# Mutating a nanobody against the flagellar protein FliT

The target was the flagellar protein FliT from Rhodospirillales: MTKFEELQEQIIHLSQQIALANSTIKSGGDFDMTDLPKVTDFLCQELQNLPAAERAKLSSKLLALIEELDNLTITINSNLDKVRVEIKETTSHNKAARAYTSANISGKK

The starting nanobody, numbered sequentially rather than by an antibody scheme, was: DVQLVESGGGLVQPGGSLRLSCAASESTISGYTLAWYRQGPGEQRELVAVIFSNGFTLYADSVKGRFTISRDNAKNMVYLLMSNLRPEDTAVYYCNRLFHGPWGQGTQVTVSS

Here is the predicted structure of the unmutated complex.
Amino acid sequence: MTKFEELQEQIIHLSQQIALANSTIKSGGDFDMTDLPKVTDFLCQELQNLPAAERAKLSSKLLALIEELDNLTITINSNLDKVRVEIKETTSHNKAARAYTSANISGKK
Amino acid sequence: DVQLVESGGGLVQPGGSLRLSCAASESTISGYTLAWYRQGPGEQRELVAVIFSNGFTLYADSVKGRFTISRDNAKNMVYLLMSNLRPEDTAVYYCNRLFHGPWGQGTQVTVSS
Repeated sequence: MTKFEELQEQIIHLSQQIALANSTIKSGGDFDMTDLPKVTDFLCQELQNLPAAERAKLSSKLLALIEELDNLTITINSNLDKVRVEIKETTSHNKAARAYTSANISGKK
Repeated sequence: DVQLVESGGGLVQPGGSLRLSCAASESTISGYTLAWYRQGPGEQRELVAVIFSNGFTLYADSVKGRFTISRDNAKNMVYLLMSNLRPEDTAVYYCNRLFHGPWGQGTQVTVSS
């Protein structure tokens, strides 16, 4: 395989990982994104070694994938905001419940 | 945590040029990949340009050949030089670390006759 074909296959693989990440997050699961920025940095470095026309073609594909990753970050942040609201509501409910329980305990003593 | 503040927006005529600035405080931008984004009225935010820590750049097809992203690590600055501006470039422009949130206030660019 040529270097262009190898990098193109790596970009396809990255796209599949992003699709899996999106599906996992939609299902309410977690996805570890730690390695995805490293893969984009690696692909960027490898693209610099290609002839200009090939580099331009794969650079456009890489930018599109980076944008998909950014959109995933937005989705993750939105989910974290929902969890923060739920924790705040649950904490307020638990605080009221603990106050009620504390009063009952004091009464028995 | 790096705070990034955008500036340099304004009203400009079609065909004009404008340079946006992004100033980092609290921390250095050295070693980070930075990007400019934009969001037009009623539109989704889109990635416009990326500059990697090694200086390599990527551009959206819609701005390629017209916009130039650059960085000055010594001054903790990122720039977006926009030339040959069109009405469709009208948006709020944001600077951020790639894959990082939350977002700043942005700087408004309006391209109108």

Every structure and binding outcome described here was predicted by computation, and none was measured.

## 1. V50M

The first candidate lengthened Val50 in the binder's CDR2, a residue that only grazed target Leu63. Its predicted affinity was far lower than that of the template, the best design so far and here the starting nanobody. No reliable binding pose emerged, which suggests that there was too little room for methionine.

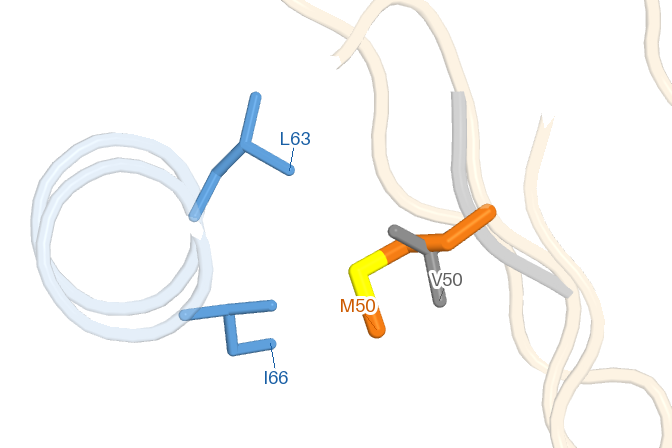
V50M overlaid on the template's pose, with the old side chain in gray, the new one in orange, and target Leu63 and Ile66 in blue. The close-ups each come from a single predicted structure, whose polar contacts are dashed; a bond that most other predictions lack is treated as absent in the text.

## 2. L58A

This mutation shortened CDR2 Leu58, which lay against target Ser59, Leu62 and Leu63. Against the template, L58A was predicted to make a much poorer binder. The candidate could not be placed on FliT with confidence, probably because alanine's methyl group could not cover the largely hydrophobic patch beneath leucine.

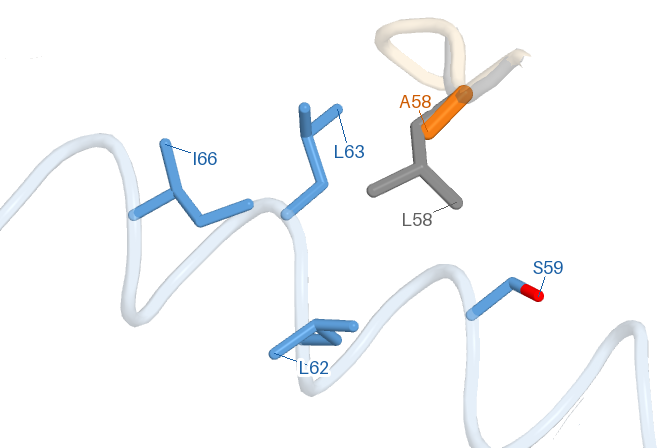
L58A overlaid on the template's pose, beside target Ser59, Leu62, Leu63 and Ile66.

## 3. N54D

CDR2 Asn54, in marginal contact with target Gln45 and Gln48, became aspartate. With N54D applied, predicted binding went down sharply, and no dependable complex formed. Aspartate keeps asparagine's shape but trades a hydrogen-bond donor for a negative charge. Either change may have mattered, although such light contacts do not explain so large a loss.

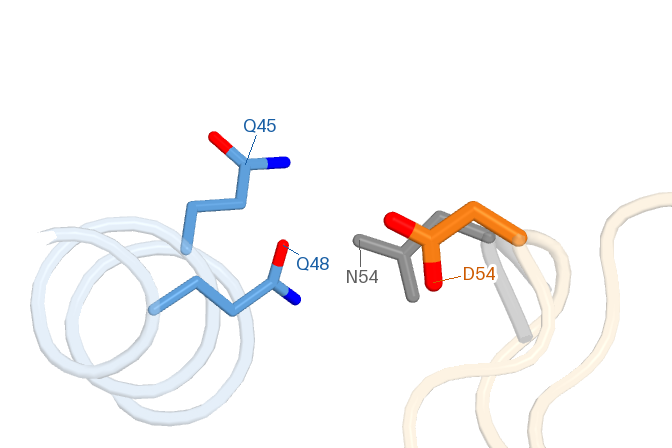
N54D overlaid on the template's pose, near target Gln45 and Gln48.

## 4. L58W

Binder Leu58, resting on target Ser59, Leu62 and Leu63, was now enlarged to tryptophan. Scoring L58W suggested much poorer binding, and the pose was uncertain. Taken with L58A, this implied that the site needed a hydrophobic side chain of a particular size, with alanine too small and the rigid indole ring too bulky.

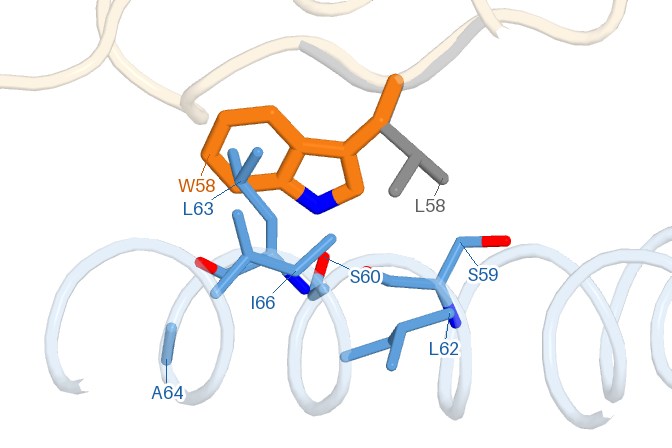
L58W overlaid on the template's pose, among target residues including Ser59, Leu62, Leu63 and Ile66.

## 5. F99I

Isoleucine replaced CDR3 Phe99, which contacted target Pro37, Ile66, Leu69 and Asp70 and hydrogen-bonded to Asp70 through its backbone. Placed in the template, F99I shifted predicted binding very unfavorably. No convincing interface remained. Isoleucine is hydrophobic too, so the likely problem was losing the flat ring's reach between two target helices.

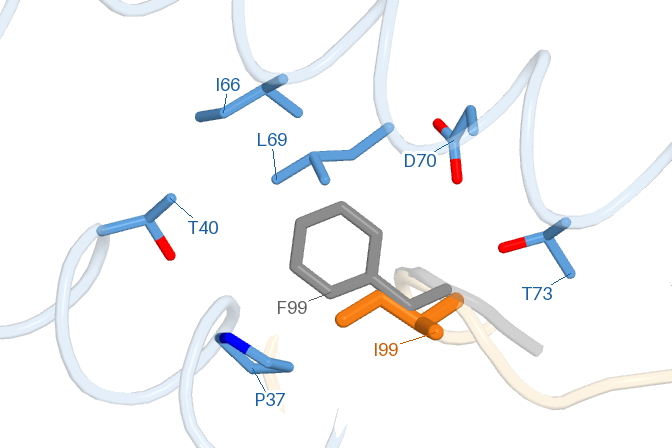
F99I overlaid on the template's pose, facing target residues including Pro37, Ile66, Leu69 and Asp70.

## 6. F56K

CDR2 Phe56, whose ring leaned on target Cys44, Gln48 and Arg55, became lysine. The candidate's computed affinity was far lower than the template's, and its position on FliT was unresolved. Lysine removed the aromatic surface and would have brought a positive charge close to target Arg55, both plausible penalties.

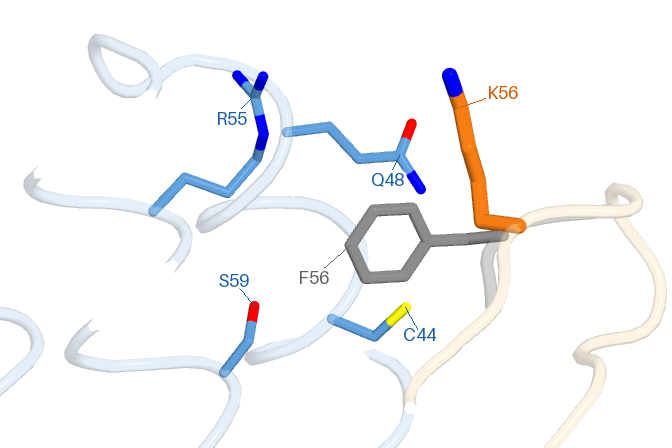
F56K overlaid on the template's pose, with target Cys44, Gln48, Arg55 and Ser59.

## 7. F52Y

This mutation added a hydroxyl to CDR2 Phe52, which sat against target Cys44. F52Y was predicted to leave the nanobody a far poorer binder than the template. The modelled pose was too uncertain to assign contacts. Perhaps the ring already filled the available space, leaving none for a polar group at its tip.

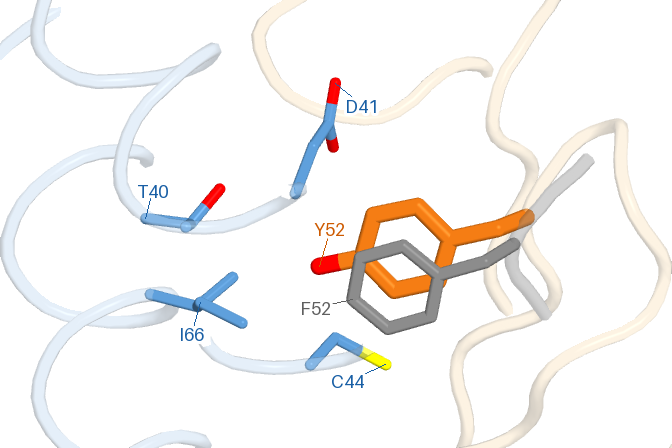
F52Y with target Thr40, Asp41, Cys44 and Ile66.

## 8. V50A

Binder Val50, just within reach of target Leu63, was trimmed to alanine. When V50A was applied, predicted binding went down. Ala50 made no consistent contact with FliT. Since both a longer and a shorter residue fared worse, valine probably served as a well-sized filler at the interface. The starting design remained the template.

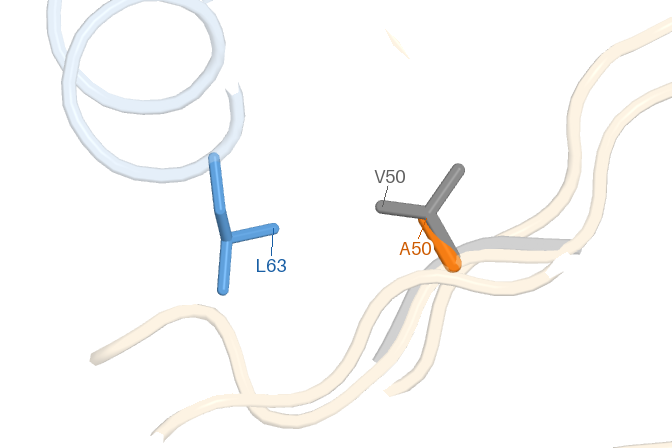
V50A beside target Leu63.

## 9. Y59I

CDR2 Tyr59, which also only brushed target Leu63, became isoleucine. Scoring Y59I suggested better binding, and this candidate became the template. Ile59 touched Leu63 just as lightly, but CDR3 Leu98 gained contact with target Asp70. The contacts at position 59 did not explain the improvement, which may have come from a small adjustment in how the nanobody sat.

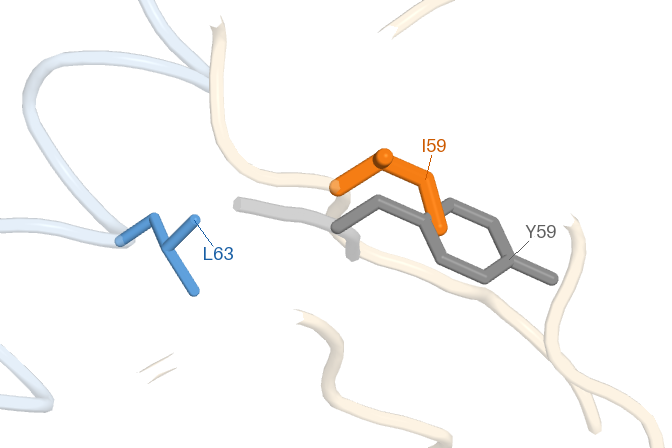
Y59I beside target Leu63.

## 10. F99S

In the template carrying Y59I, serine replaced binder Phe99, the residue spanning target Pro37, Ile66, Leu69 and Asp70. F99S moved predicted binding strongly in the unfavorable direction, leaving no trustworthy pose. Serine, like isoleucine, could in principle have kept the backbone hydrogen bond, so both results pointed to the aromatic side chain as the important part.

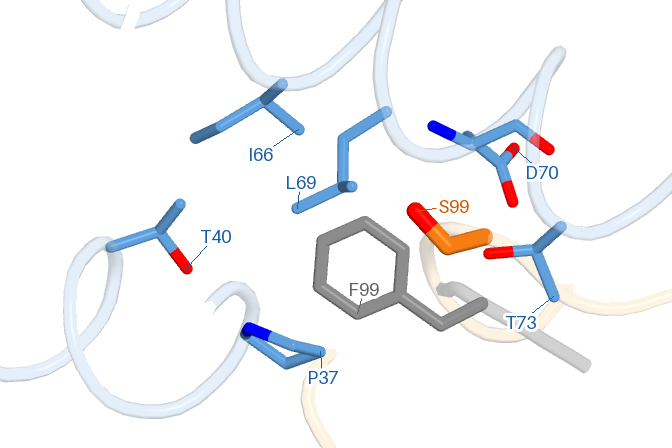
F99S overlaid on the template's pose, facing target residues including Pro37, Ile66, Leu69 and Asp70.

## 11. T33I

CDR1 Thr33, in slight contact with target Asp41, became isoleucine. Predicted affinity was similar to the template's, and the mutation was not kept.

Ile33 packed against target Pro37, Thr40 and Asp41. Binder Phe52 also reached target Thr40 and Ile66, and binder Asn54 hydrogen-bonded to target Gln48, but binder Phe99 lost contact with target Ile66. The gains may have been offset by that loss, or by placing a nonpolar group against a carboxylate.

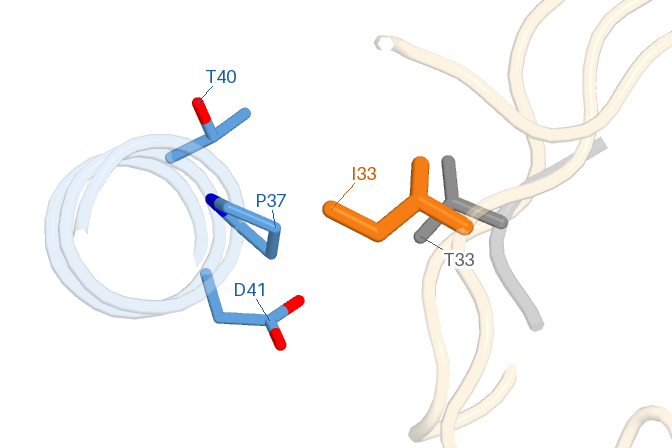
T33I with target Pro37, Thr40 and Asp41.

## 12. G101Q

CDR3 Gly101, which had no lasting contact with FliT, became glutamine. G101Q was predicted to leave binding essentially unchanged, so the template kept its glycine.

Gln101 lay against target Ile74 and Asn77, and binder Phe99 gained contact with target Leu36, Thr40 and Thr73, while binder Leu98 lost target Asp70. The added packing may only have repaid that loss and the cost of ordering a flexible side chain.

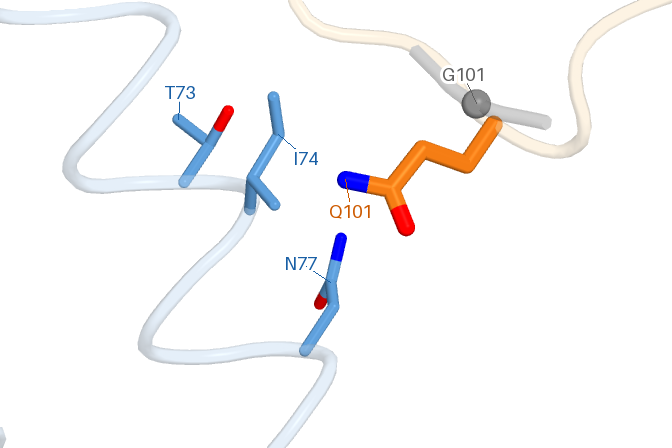
G101Q with target Thr73, Ile74 and Asn77.

## 13. F52L

Leucine replaced binder Phe52, removing the ring that rested on target Cys44. With F52L in place, predicted binding fell steeply.

Leu52 contacted target Cys44 and Gln45. Binder Thr33 gained a hydrogen bond to target Asp41, and binder Phe56 and Phe99 reached target Leu47 and Thr40, respectively. Meanwhile, binder Leu58 lost target Leu62, and binder Leu98 lost target Asp70. This mixed exchange did not account for the drop, though leucine's forked shape may have fitted poorly where a flat ring had been.

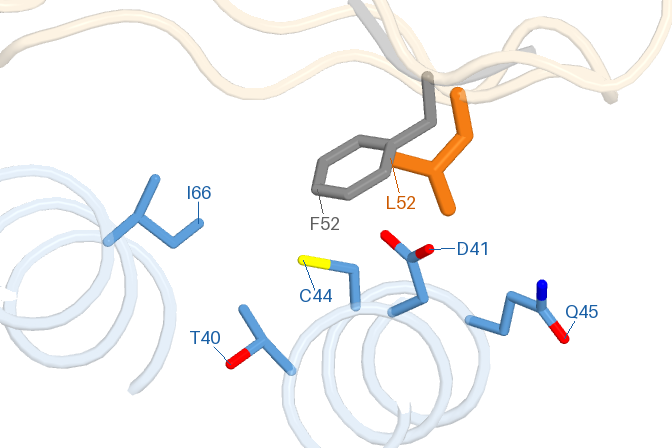
F52L with target Thr40, Asp41, Cys44, Gln45 and Ile66.

## 14. F52T

Binder Phe52, still against target Cys44, next became the small, polar threonine. Scoring F52T suggested better binding, and it joined Y59I in the template.

Thr52 contacted target Cys44 and Gln45. Target Asp41 now formed hydrogen bonds with binder Thr33 and with both the backbone and side chain of binder Ser53. Binder Leu58 and Leu98 lost the same contacts as in F52L, and binder Asp61 lost its hydrogen bond to target Ser60. Because the Thr33 bond had also appeared with leucine, the Ser53 bonds were the likelier source of the gain. Threonine may have let the loop settle closer to the target's carboxylate.

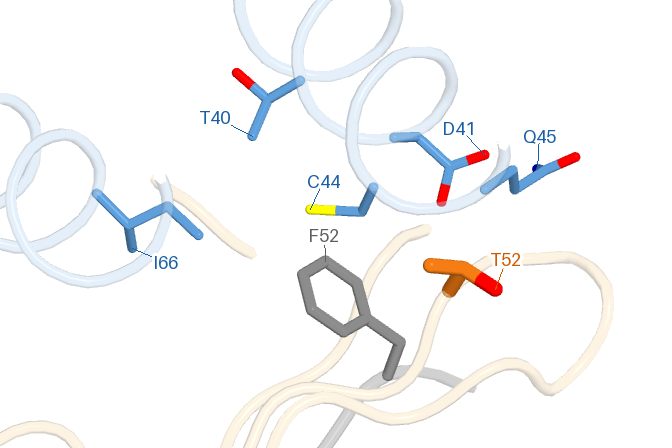
F52T with target Thr40, Asp41, Cys44, Gln45 and Ile66.

## 15. T52V

Binder Thr52, lying against target Cys44 and Gln45, became valine, which has nearly the same shape but a methyl in place of the hydroxyl. In the template, T52V shifted predicted binding very unfavorably.

Val52 touched the same target residues, but binder Ser53 lost its hydrogen bonds to target Asp41, and binder Leu47 lost contact with target Leu63. Small size alone was apparently not enough. The hydroxyl probably helped organize the neighboring polar network, and the result with tyrosine suggested that it had to sit close to the backbone.

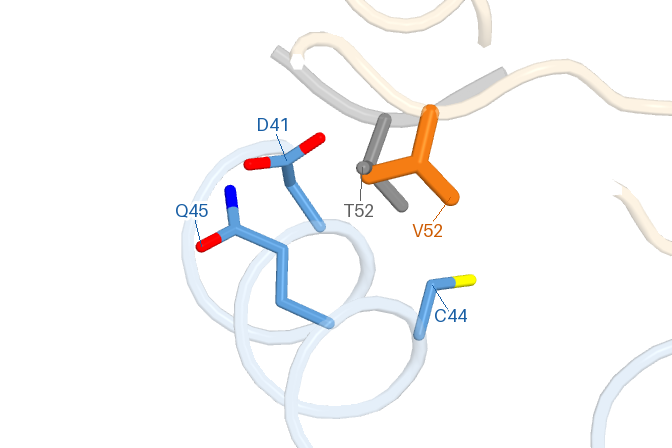
T52V with target Asp41, Cys44 and Gln45.

## 16. G101Q

Glutamine again replaced binder Gly101, which in the template carrying Y59I and F52T skimmed target Thr73 and Asn77. The candidate's predicted affinity was higher, and the mutation was kept.

Gln101 packed against target Ile74 and Asn77 as before, but now also hydrogen-bonded to Asn77. The backbone hydrogen bond from binder Phe99 to target Asp70 was regained as well. The two templates that received G101Q differed only by F52T, so that mutation may have adjusted the pose enough for the amide to find a partner. A mutation that is neutral in one background can help in another.

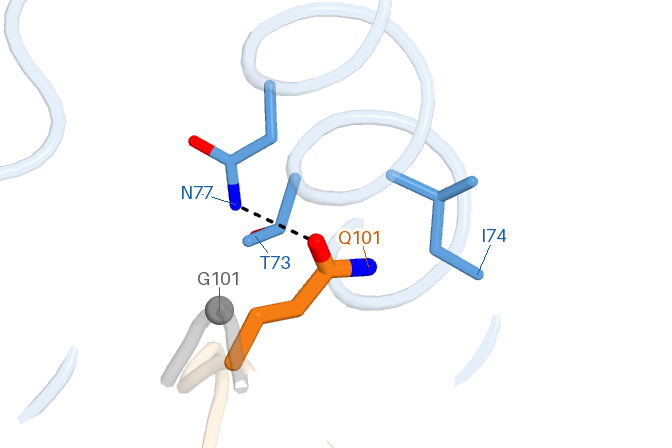
G101Q with target Thr73, Ile74 and Asn77.

## The final design and what FliT wants from a binder

The best design combined F52T, Y59I and G101Q and was predicted to bind far better than the starting nanobody, with a confidently modelled interface.

Its sequence was: DVQLVESGGGLVQPGGSLRLSCAASESTISGYTLAWYRQGPGEQRELVAVITSNGFTLIADSVKGRFTISRDNAKNMVYLLMSNLRPEDTAVYYCNRLFHQPWGQGTQVTVSS

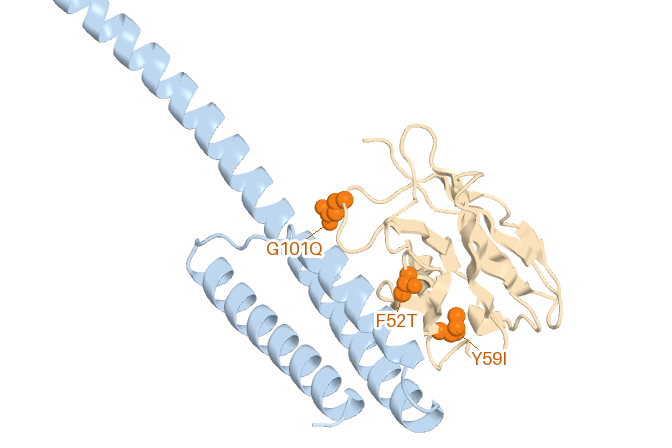
The whole final complex, with FliT in pale blue, the nanobody in pale orange, and the side chains changed by F52T, Y59I and G101Q as orange spheres.

The predictions favored closely fitted hydrophobic side chains against FliT's helices. Binder position 99 called for phenylalanine, which in the final design bridged from target Met33, Leu36, Pro37 and Thr40 to Ile66, Leu69 and Asp70. Binder Phe56 and the medium-sized Leu58 covered the area around target Cys44 and Leu47, while valine at 50 and isoleucine at 59 were preferred despite little direct contact. The binder's framework residues Tyr37 and Leu47 engaged target Asp70 and Glu67, respectively, but were never varied.

Around this core, the predictions favored neutral hydrogen-bonding groups. Binder Thr52 appeared to support a network in which binder Thr33 and Ser53 met target Asp41, and binder Ser53 and Asn54 met target Gln45. With that threonine present, binder Gln101 added a hydrogen bond to target Asn77.

The binder changes to avoid, by these predictions, were resizing Val50 or Leu58, removing the ring at 99, introducing aspartate at 54 or lysine at 56, and placing tyrosine, leucine or valine at 52. Extra contacts alone did not ensure better predicted binding, which seemed to depend more on side-chain shape and well-placed hydrogen bonds.